Researcher: The target is aspartate-semialdehyde dehydrogenase from Alphaproteobacteria, with this sequence: MISHRILSGLACALLLISCQQATGDDPGGQGAANSEDGSADPASQLRLRPDGLEVTGAEGIYLAFDSPRETVERELARVLGPIADRSRNAECGAGTVDSTRFPGGLTVNFQAGRLKGWVLKDPGGSTNEIATDKGIGLGSDEGALDKAYSVEAMESTLGDEFVTDQGISGFLTGQEGSRKVEALYSGTTCFVR

The starting design is a minibinder of 93 residues: MSARYDLADAEPITLEELEALLERRRFKDPADREAFKRQLARLKEHMAGLDDGAQLYRQVRFPDGEPPALMIRRADGRLEIYLGVAFDESFLQ

A model of the two together, with the target as the first chain:
């Protein structure tokens, strides 16, 4: 008795009209027909923004700077996995900062219980997919970064530091001509400068 | 599976109406007022970049323990949720 639902099969075939569609290639995660909007990287679980973070999905959930810590931690744990670490730095240049680290290399920074910044680096073994709205993440080639944004190099004692025209900053690593994005950040950070 | 956010639990509001309500909102901590002002400014800038058919809503019914949300319905029907920039009348008490 295969069941009622099986009727299902039905249409399957028909449904397969669908599609089944652009699917042969699905894996890329980008649907063809609707990808005309350039699909802000549908494979990304979390989109990095200059003024916050966006959890992607059927509804986009926006965690803007100044969002309450409890809300931010809950939403990020739901999509990235359990909190990996929490710390407090009372001597950060911006004052006391509470930080929460997630699998995939994301650290979020709070002051007085409100989101003030984020840093993406050191992804470890996680398979979390975290990128900007133009698809830039850890390991992106400098050429891809330059194609996505207008990028300005910064004088820095910390390495090859840059800022984009949208306000996301980061570091490149590697040899000239083959550098890759090593870290991205926005807002308040506690880099030891 | 029911949606976590649904327009049936919300009503439309304009940015001007939201600003007026926020101006009258009492905050126990003055820093919270400043944080909401910054978030409202971010929301206004975001809305200015959206399609002309985008419509702002405020949640008027929410699950126990969940913060109220603002919702933006895009012209194509997609729903964007802003947590942390929220209004409900309980905050005016």
């Amino acid at each position: 008795m295969i069941s009622h639902r099986i009727l299902s099969g039905l249409a399957c075939a028909l449904l397969l009209i669908s599609c089944q569609q652009a699917t042969g290639d699905d894996p890329g995660g980008q649907g063809a027909a609707n990808s005309e909007d350039g699909s802000a990287d549908p494979a990304s679980q979390l989109r990095l923004r200059p003024d916050g973070l966006e959890v992607t999905g059927a509804e986009g959930i926006y965690l803007a700077f100044d969002s309450p810590r409890e809300t931010v931690e809950r939403e990020l744990a739901r999509v990235l996995g359990p909190i990996a670490d929490r710390s407090r730095n009372a001597e950060c240049g911006a004052g006391t900062v509470d930080s929460t680290r997630f699998p995939g290399g994301l650290t979020v920074n709070f002051q007085a219980g409100r989101l003030k910044g984020w840093v993406l680096k050191d992804p470890g073994g996680s398979t979390n997919e975290i990128a900007t709205d133009k698809g830039i993440g850890l390991g992106s080639d400098e050429g891809a970064l330059d194609k996505a944004y207008s990028v300005e190099a910064m004088e820095s004692t910390l390495g090859d530091e840059f800022v984009t025209d949208q306000g996301i900053s980061g570091f490149l690593t590697g040899q000239e001509g083959s550098r890759k994005v090593e870290a991205l950040y926005s807002g308040t950070t506690c880099f030891v400068r | 599976m029911s949606a976590r956010y649904d327009l049936a639990d919300a009503e439309p509001i304009t940015l001007e109406e939201l600003e007026a309500l926020l101006e009258r909102r009492r905050f126990k901590d003055p820093a919270d007022r400043e944080a909401f002002k910054r978030q409202l400014a971010r929301l206004k800038e975001h809305m200015a970049g959206l399609d002309d058919g985008a419509q702002l809503y405020r949640q008027v019914r929410f699950p126990d323990g969940e913060p109220p949300a603002l919702m933006i319905r895009r012209a194509d029907g997609r729903l964007e949720i802003y947590l942390g920039v929220a209004f409900d009348e309980s905050f005016l008490q």

Where do the two meet?

Modeller: The site centres on the target's stretch from Glu59 to Pro68, a strand and its adjoining loops. Nearby are its helical residues Thr71, Arg74, Glu75 and Arg78, and its strand residues Arg114 and Lys116.

The binder's fourth strand pairs with the target strand, with Leu79, Ile81 and Leu83 making backbone hydrogen bonds to target Gly60 and Tyr62. From the binder's second helix, Arg38 and Arg42 form salt bridges with target Asp66, and Asp32 forms one with target Arg114. In the binder's loops, Arg4 pairs with target Glu75, and Glu66 with target Arg74.

These structures and every rise or fall in binding are computed, with no measurement to confirm them. Each variant is built on the best design so far, the incumbent, and compared with it.

Researcher: What does Tyr82→Met do in the binder's fourth strand?

Modeller: Computed binding goes down, so the starting design stays. Tyr82 rests against target Tyr62, and methionine does too, but the binder shifts, bringing its Tyr5 and Ile81 against target Glu59. A flexible chain may support the target's ring less well than another flat ring does.

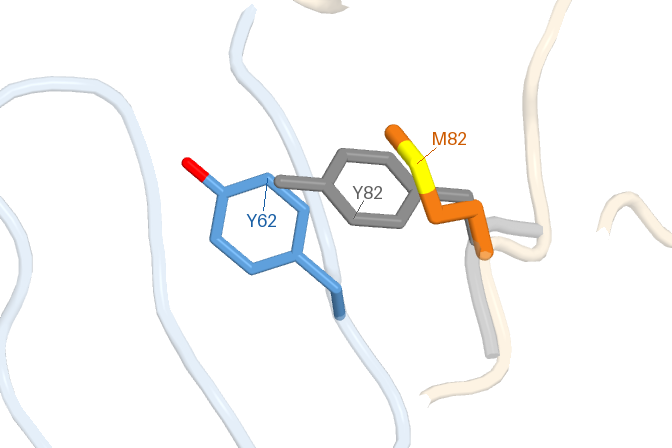
Tyr82→Met beside target Tyr62, with the old binder laid onto the new pose, the old side chain in gray, the new one in orange and the target in blue. Here and below, any dashes link polar atoms that lie close in one sampled model; the discussion ignores those that don't recur across predictions.

Researcher: And Ile81→Asp with Tyr82→Trp, on the same strand?

Modeller: That variant is a far poorer predicted binder and is dropped. Ile81 normally lies against target Ile61 while its backbone bonds to target Gly60 and Tyr62. The variant has no reliable placement, so there are no new contacts to read. A charge beside a hydrophobic residue could disrupt the strand pairing, or tryptophan could be too bulky beside target Tyr62, but the two effects cannot be separated.

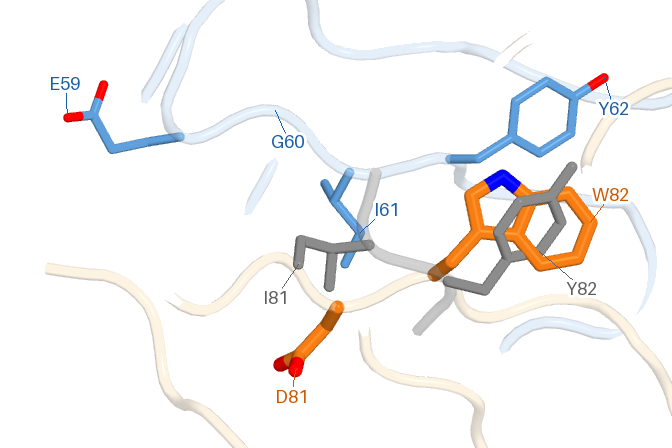
Ile81→Asp and Tyr82→Trp, with target Glu59, Gly60, Ile61 and Tyr62.

Researcher: What about Leu83→Pro, further along that strand?

Modeller: Predicted affinity rises sharply, and this becomes the incumbent. Leucine touches target Ile61, Thr71 and Glu75, and its backbone bonds to target Tyr62 and Ser67. Proline keeps the Ile61 and Thr71 contacts but neither hydrogen bond. Elsewhere, binder Glu80 settles against target Tyr62, while binder Gln39 loses its bond to the backbone of target Phe65 and binder Arg42 leaves target Asp51.

So many losses hardly explain a gain. Proline's ring restricts the backbone, so one possibility is that it holds the strand's end in a shape suited to this surface.

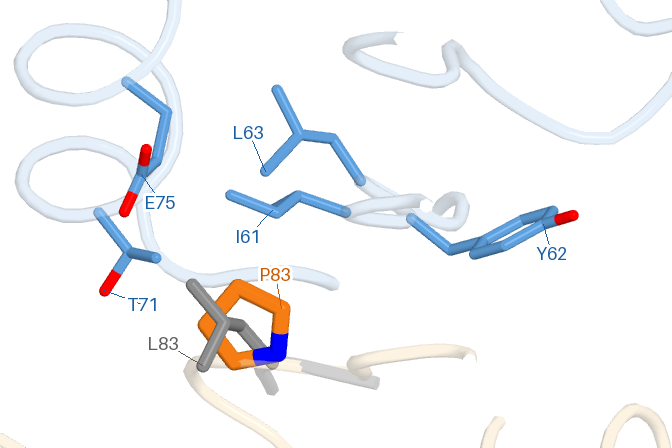
Leu83→Pro, with target Ile61, Tyr62, Leu63, Thr71 and Glu75.

Researcher: How does the binder fare with Ala35→Tyr in its second helix and Arg78→Thr in its fourth strand?

Modeller: It comes out far behind in the prediction, and neither swap is kept. Binder Ala35 fits against target Asp66 and Arg114. Binder Arg78 forms a salt bridge with target Glu54, though it also sits near the like charge of target Arg47. With both swaps, no dependable bound arrangement emerges. Tyrosine may crowd a space suited to a methyl group, and threonine cannot make the salt bridge. Either could be responsible.

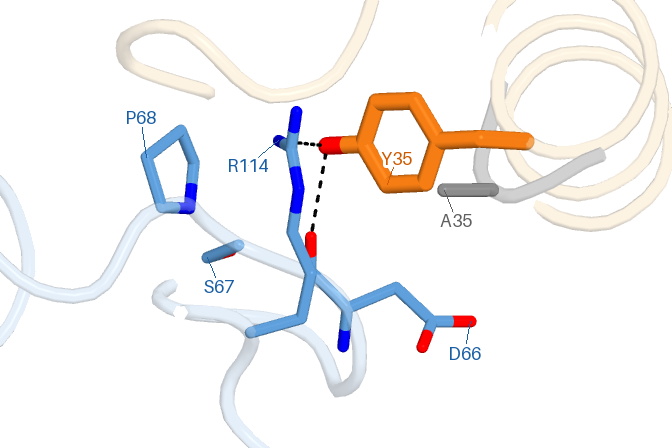
Ala35→Tyr, with target Asp66, Ser67, Pro68 and Arg114.

Researcher: What about Leu21→Ile in the binder's first helix and Leu43→Ile in its second?

Modeller: The modelled interaction gets stronger, so both join Pro83 in the incumbent. Neither position has a lasting contact with the target before or after, and the only contact change is that binder Ala35 leaves target Asp66. That does not explain the result. Isoleucine branches closer to the backbone than leucine and might adjust how the helices sit, but neither swap can be credited alone.

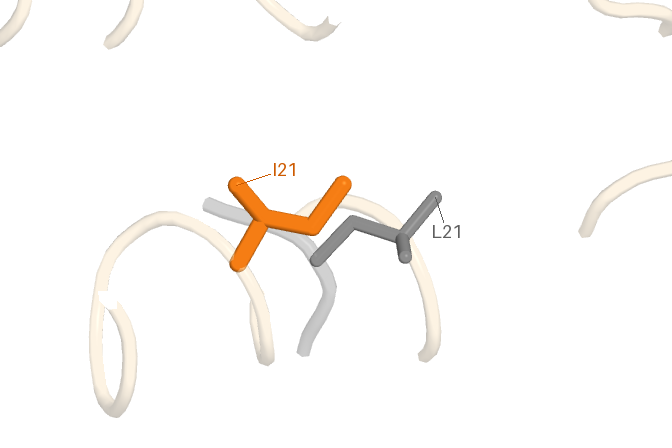
Leu21→Ile, with no target residue close enough to be drawn.

Researcher: What happens with Gly84→Trp, in the loop after the binder's fourth strand?

Modeller: Predicted affinity falls steeply, and glycine stays. Gly84 just grazes target Pro68, Thr71 and Arg114. Tryptophan finds no stable contact despite its size, and binder Tyr5 loses the hydrogen bond it makes to target Glu75 in the incumbent. There may be too little room here, or the loop may need a backbone shape that glycine adopts most easily.

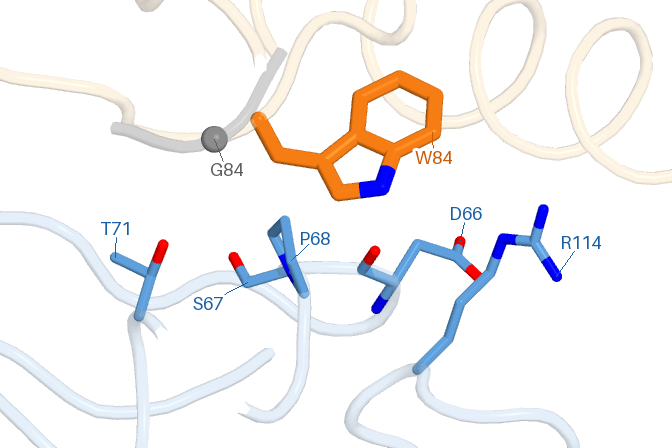
Gly84→Trp, with target Asp66, Ser67, Pro68, Thr71 and Arg114.

Researcher: And Pro67→Gln, in another binder loop?

Modeller: Computed binding is about the same, so the incumbent stands. The proline only brushes target Pro68 and Thr71. Glutamine sits more fully against Pro68, and binder Glu66 adds packing against target Arg74. The extra contact may be offset by a looser loop, or may simply count for little.

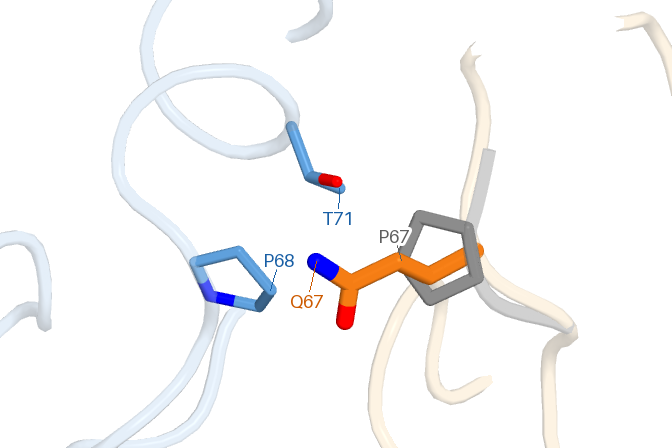
Pro67→Gln, with target Pro68 and Thr71.

Researcher: What does Arg4→Tyr do near the binder's amino terminus?

Modeller: It comes out level in the prediction and is not adopted. Arg4 forms a salt bridge with target Glu75 and leans on target Arg78, but its positive charge is close to those of target Arg74 and Arg78. Tyrosine holds no regular contact, and the binder shifts. Attraction and repulsion may roughly cancel for the arginine, making it cheap to lose.

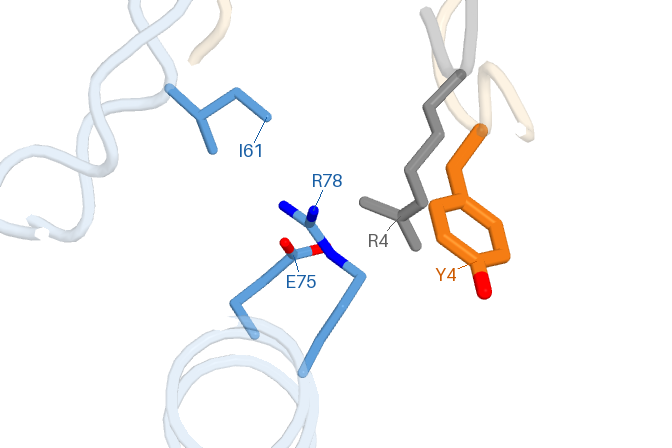
Arg4→Tyr, with target Ile61, Glu75 and Arg78.

Researcher: And a small side chain there, with Arg4→Ala?

Modeller: Predicted affinity is again essentially unchanged, and Arg4 stays. Alanine gives up the arginine's contacts, and binder Ile81 comes away from target Glu59. Since a large ring and a methyl group both serve about as well as arginine, this salt bridge seems to add little overall.

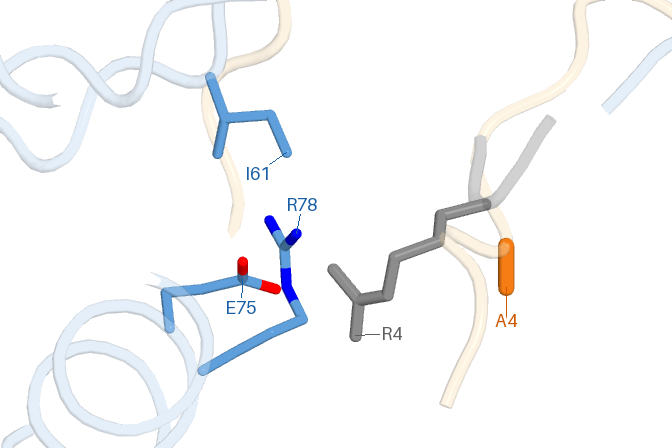
Arg4→Ala, with target Ile61, Glu75 and Arg78.

Researcher: How does Gly84→Asp fare?

Modeller: The modelled interaction gets much weaker, so it is set aside. Of glycine's light contacts, aspartate retains only the one with target Pro68, and it forms no salt bridge with target Arg114. Binder Tyr5 and Ile81 gain contacts with target Glu59 and Gly60 respectively, but Tyr5 again loses its bond to target Glu75. Two very different side chains now cost heavily here, which suggests that glycine's small size or backbone freedom is what matters.

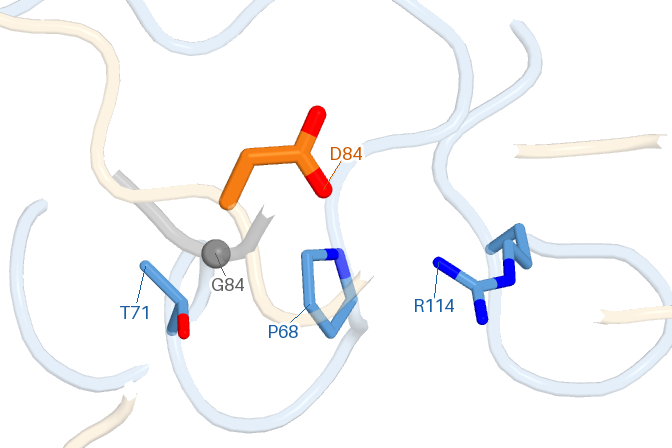
Gly84→Asp, with target Pro68, Thr71 and Arg114.

Researcher: What about Ala3→Lys in the binder's opening loop, together with Tyr82→Leu?

Modeller: Computed binding goes down a long way, and the incumbent holds. Position 3 has no persistent contact as either residue. Leu82 only skims target Tyr62, where tyrosine sits snugly. The binder moves, its Asp32 and Ala35 lose their hold on target Arg114, and its Ile81 leaves target Glu59. This fits the methionine result in suggesting that the tyrosine ring is useful, though the lysine may share the blame.

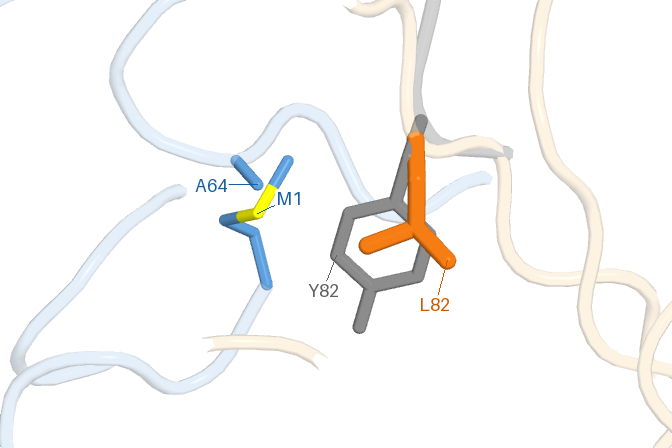
Tyr82→Leu, with the old binder laid onto the new pose and target Met1 and Ala64 drawn.

Researcher: And Arg4→Pro with Gln39→Phe, the latter in the binder's second helix?

Modeller: The pair makes a much poorer predicted binder and is not kept. Pro4 loses the arginine's contacts, and Phe39 does not maintain glutamine's contact with target Asp66. The binder repositions, and its Tyr5 no longer bonds to target Glu75. Position 4 tolerates other swaps, which casts suspicion on a hydrophobic ring beside the charged Asp66. But proline could also distort the backbone next to Tyr5, so the cause remains open.

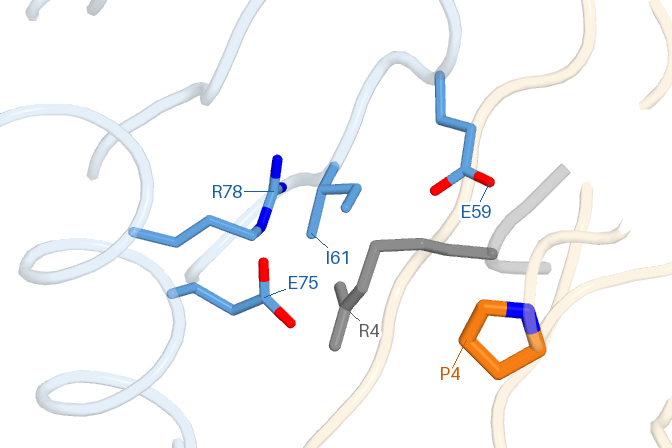
Arg4→Pro, with target Glu59, Ile61, Glu75 and Arg78.

Researcher: What does Ala3→Leu do by itself?

Modeller: The modelled interaction is about as strong as before, so alanine remains. Ala3 makes no consistent contact, and leucine only just reaches target Glu59. A glancing touch between a hydrocarbon chain and a charged residue would be expected to add little.

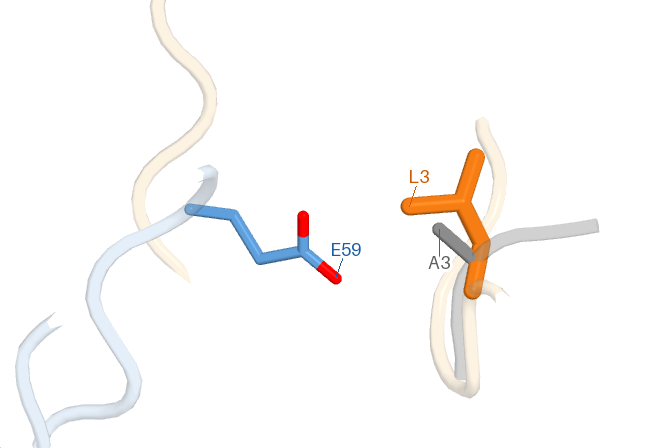
Ala3→Leu near target Glu59, with the old binder laid onto the new pose.

Researcher: How about Arg38→Val, in the binder's second helix?

Modeller: Predicted affinity falls greatly, and arginine is retained. Arg38 both lies against target Asp66 and forms a salt bridge with it, while sitting near the positive target Lys116. Valine still touches Asp66 and removes that repulsion, but cannot pair with the charge. The salt bridge therefore seems valuable, unlike the one from binder Arg4, although valine's poor fit in helices could also contribute.

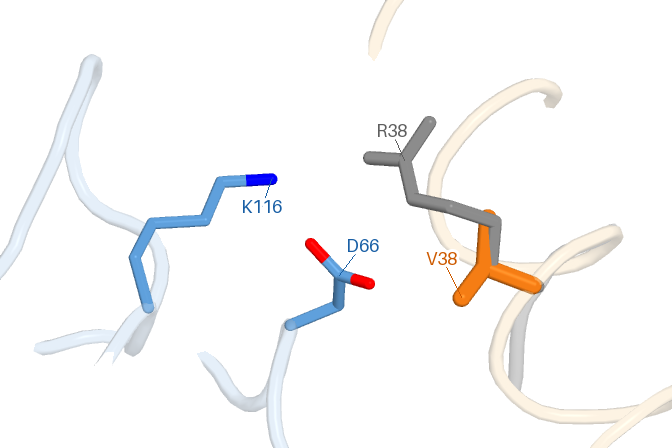
Arg38→Val, with target Asp66 and Lys116.

Researcher: What happens with Tyr5→Arg, in the binder's opening loop?

Modeller: It comes out behind in the prediction, so tyrosine stays. Tyr5 lies against target Ile61 and hydrogen-bonds to target Glu75. Arginine could in principle pair with that glutamate, but it settles on no partner, and the binder shifts. Tyrosine's ring and hydroxyl probably suit this mixed hydrophobic and polar patch better.

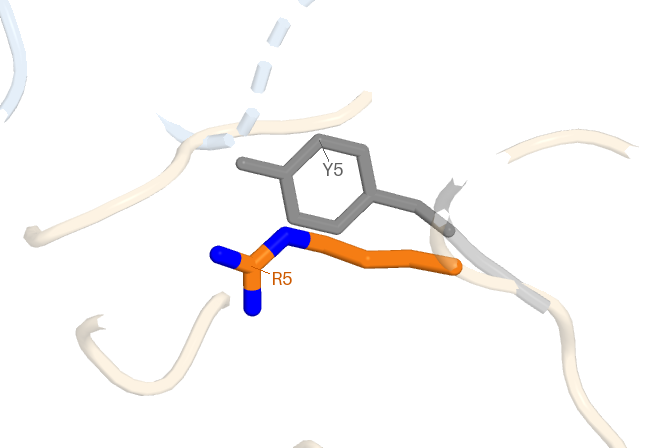
Tyr5→Arg, with the old binder laid onto the new pose and no target residue close enough to be drawn.

Researcher: And Arg4→Lys combined with Tyr5→Arg?

Modeller: Computed binding goes down, and neither is carried forward. The binder moves, and its two new residues lose the old contacts with target Ile61, Glu75 and Arg78. The setback resembles that of Tyr5→Arg alone, so losing tyrosine could account for it, with lysine offering no evident rescue.

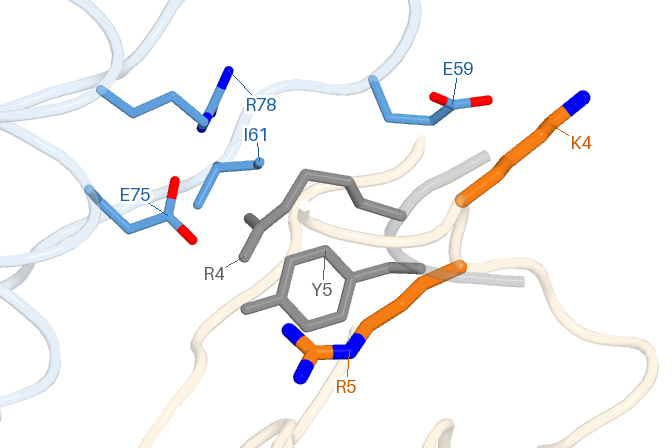
Arg4→Lys and Tyr5→Arg, with target Glu59, Ile61, Glu75 and Arg78.

Researcher: Which design is best overall?

Modeller: The one carrying Leu21→Ile, Leu43→Ile and Leu83→Pro. It is a far better predicted binder than the start, and its interface is modelled with confidence. Its sequence is: MSARYDLADAEPITLEELEAILERRRFKDPADREAFKRQLARIKEHMAGLDDGAQLYRQVRFPDGEPPALMIRRADGRLEIYPGVAFDESFLQ

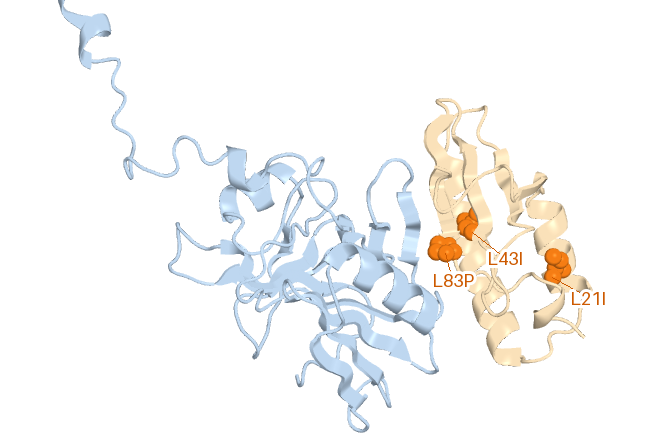
The whole final complex, with the target in pale blue, the binder in pale orange and the side chains that differ from the start as orange spheres.

Researcher: So what does this target want from a binder?

Modeller: The predictions favor a binder strand whose Leu79 and Ile81 pair with the backbone of target Gly60 and Tyr62. Along it, they favor hydrophobic Ile81 against target Ile61, the Tyr82 ring against target Tyr62, and Pro83 against target Ile61, Leu63 and Thr71, followed by glycine at 84.

In the binder's second helix, they favor positive Arg38 facing target Asp66. The best design also pairs Arg42 with target Asp66 and Asp32 with target Arg114, though no swap tests either. Binder Tyr5 is preferred for spanning target Ile61 and Glu75, and the isoleucines at 21 and 43 are favored as a pair without steadily touching the target. Binder positions 3, 4 and 67 tolerate some swaps without gain.

The predictions argue against bulk or negative charge at binder position 84, removing the charge at 38, and trading the tyrosines at 5 and 82 for flexible chains. Less certainly, because the evidence comes from paired swaps, they also disfavor a charge at 81 and large rings at 35 and 39.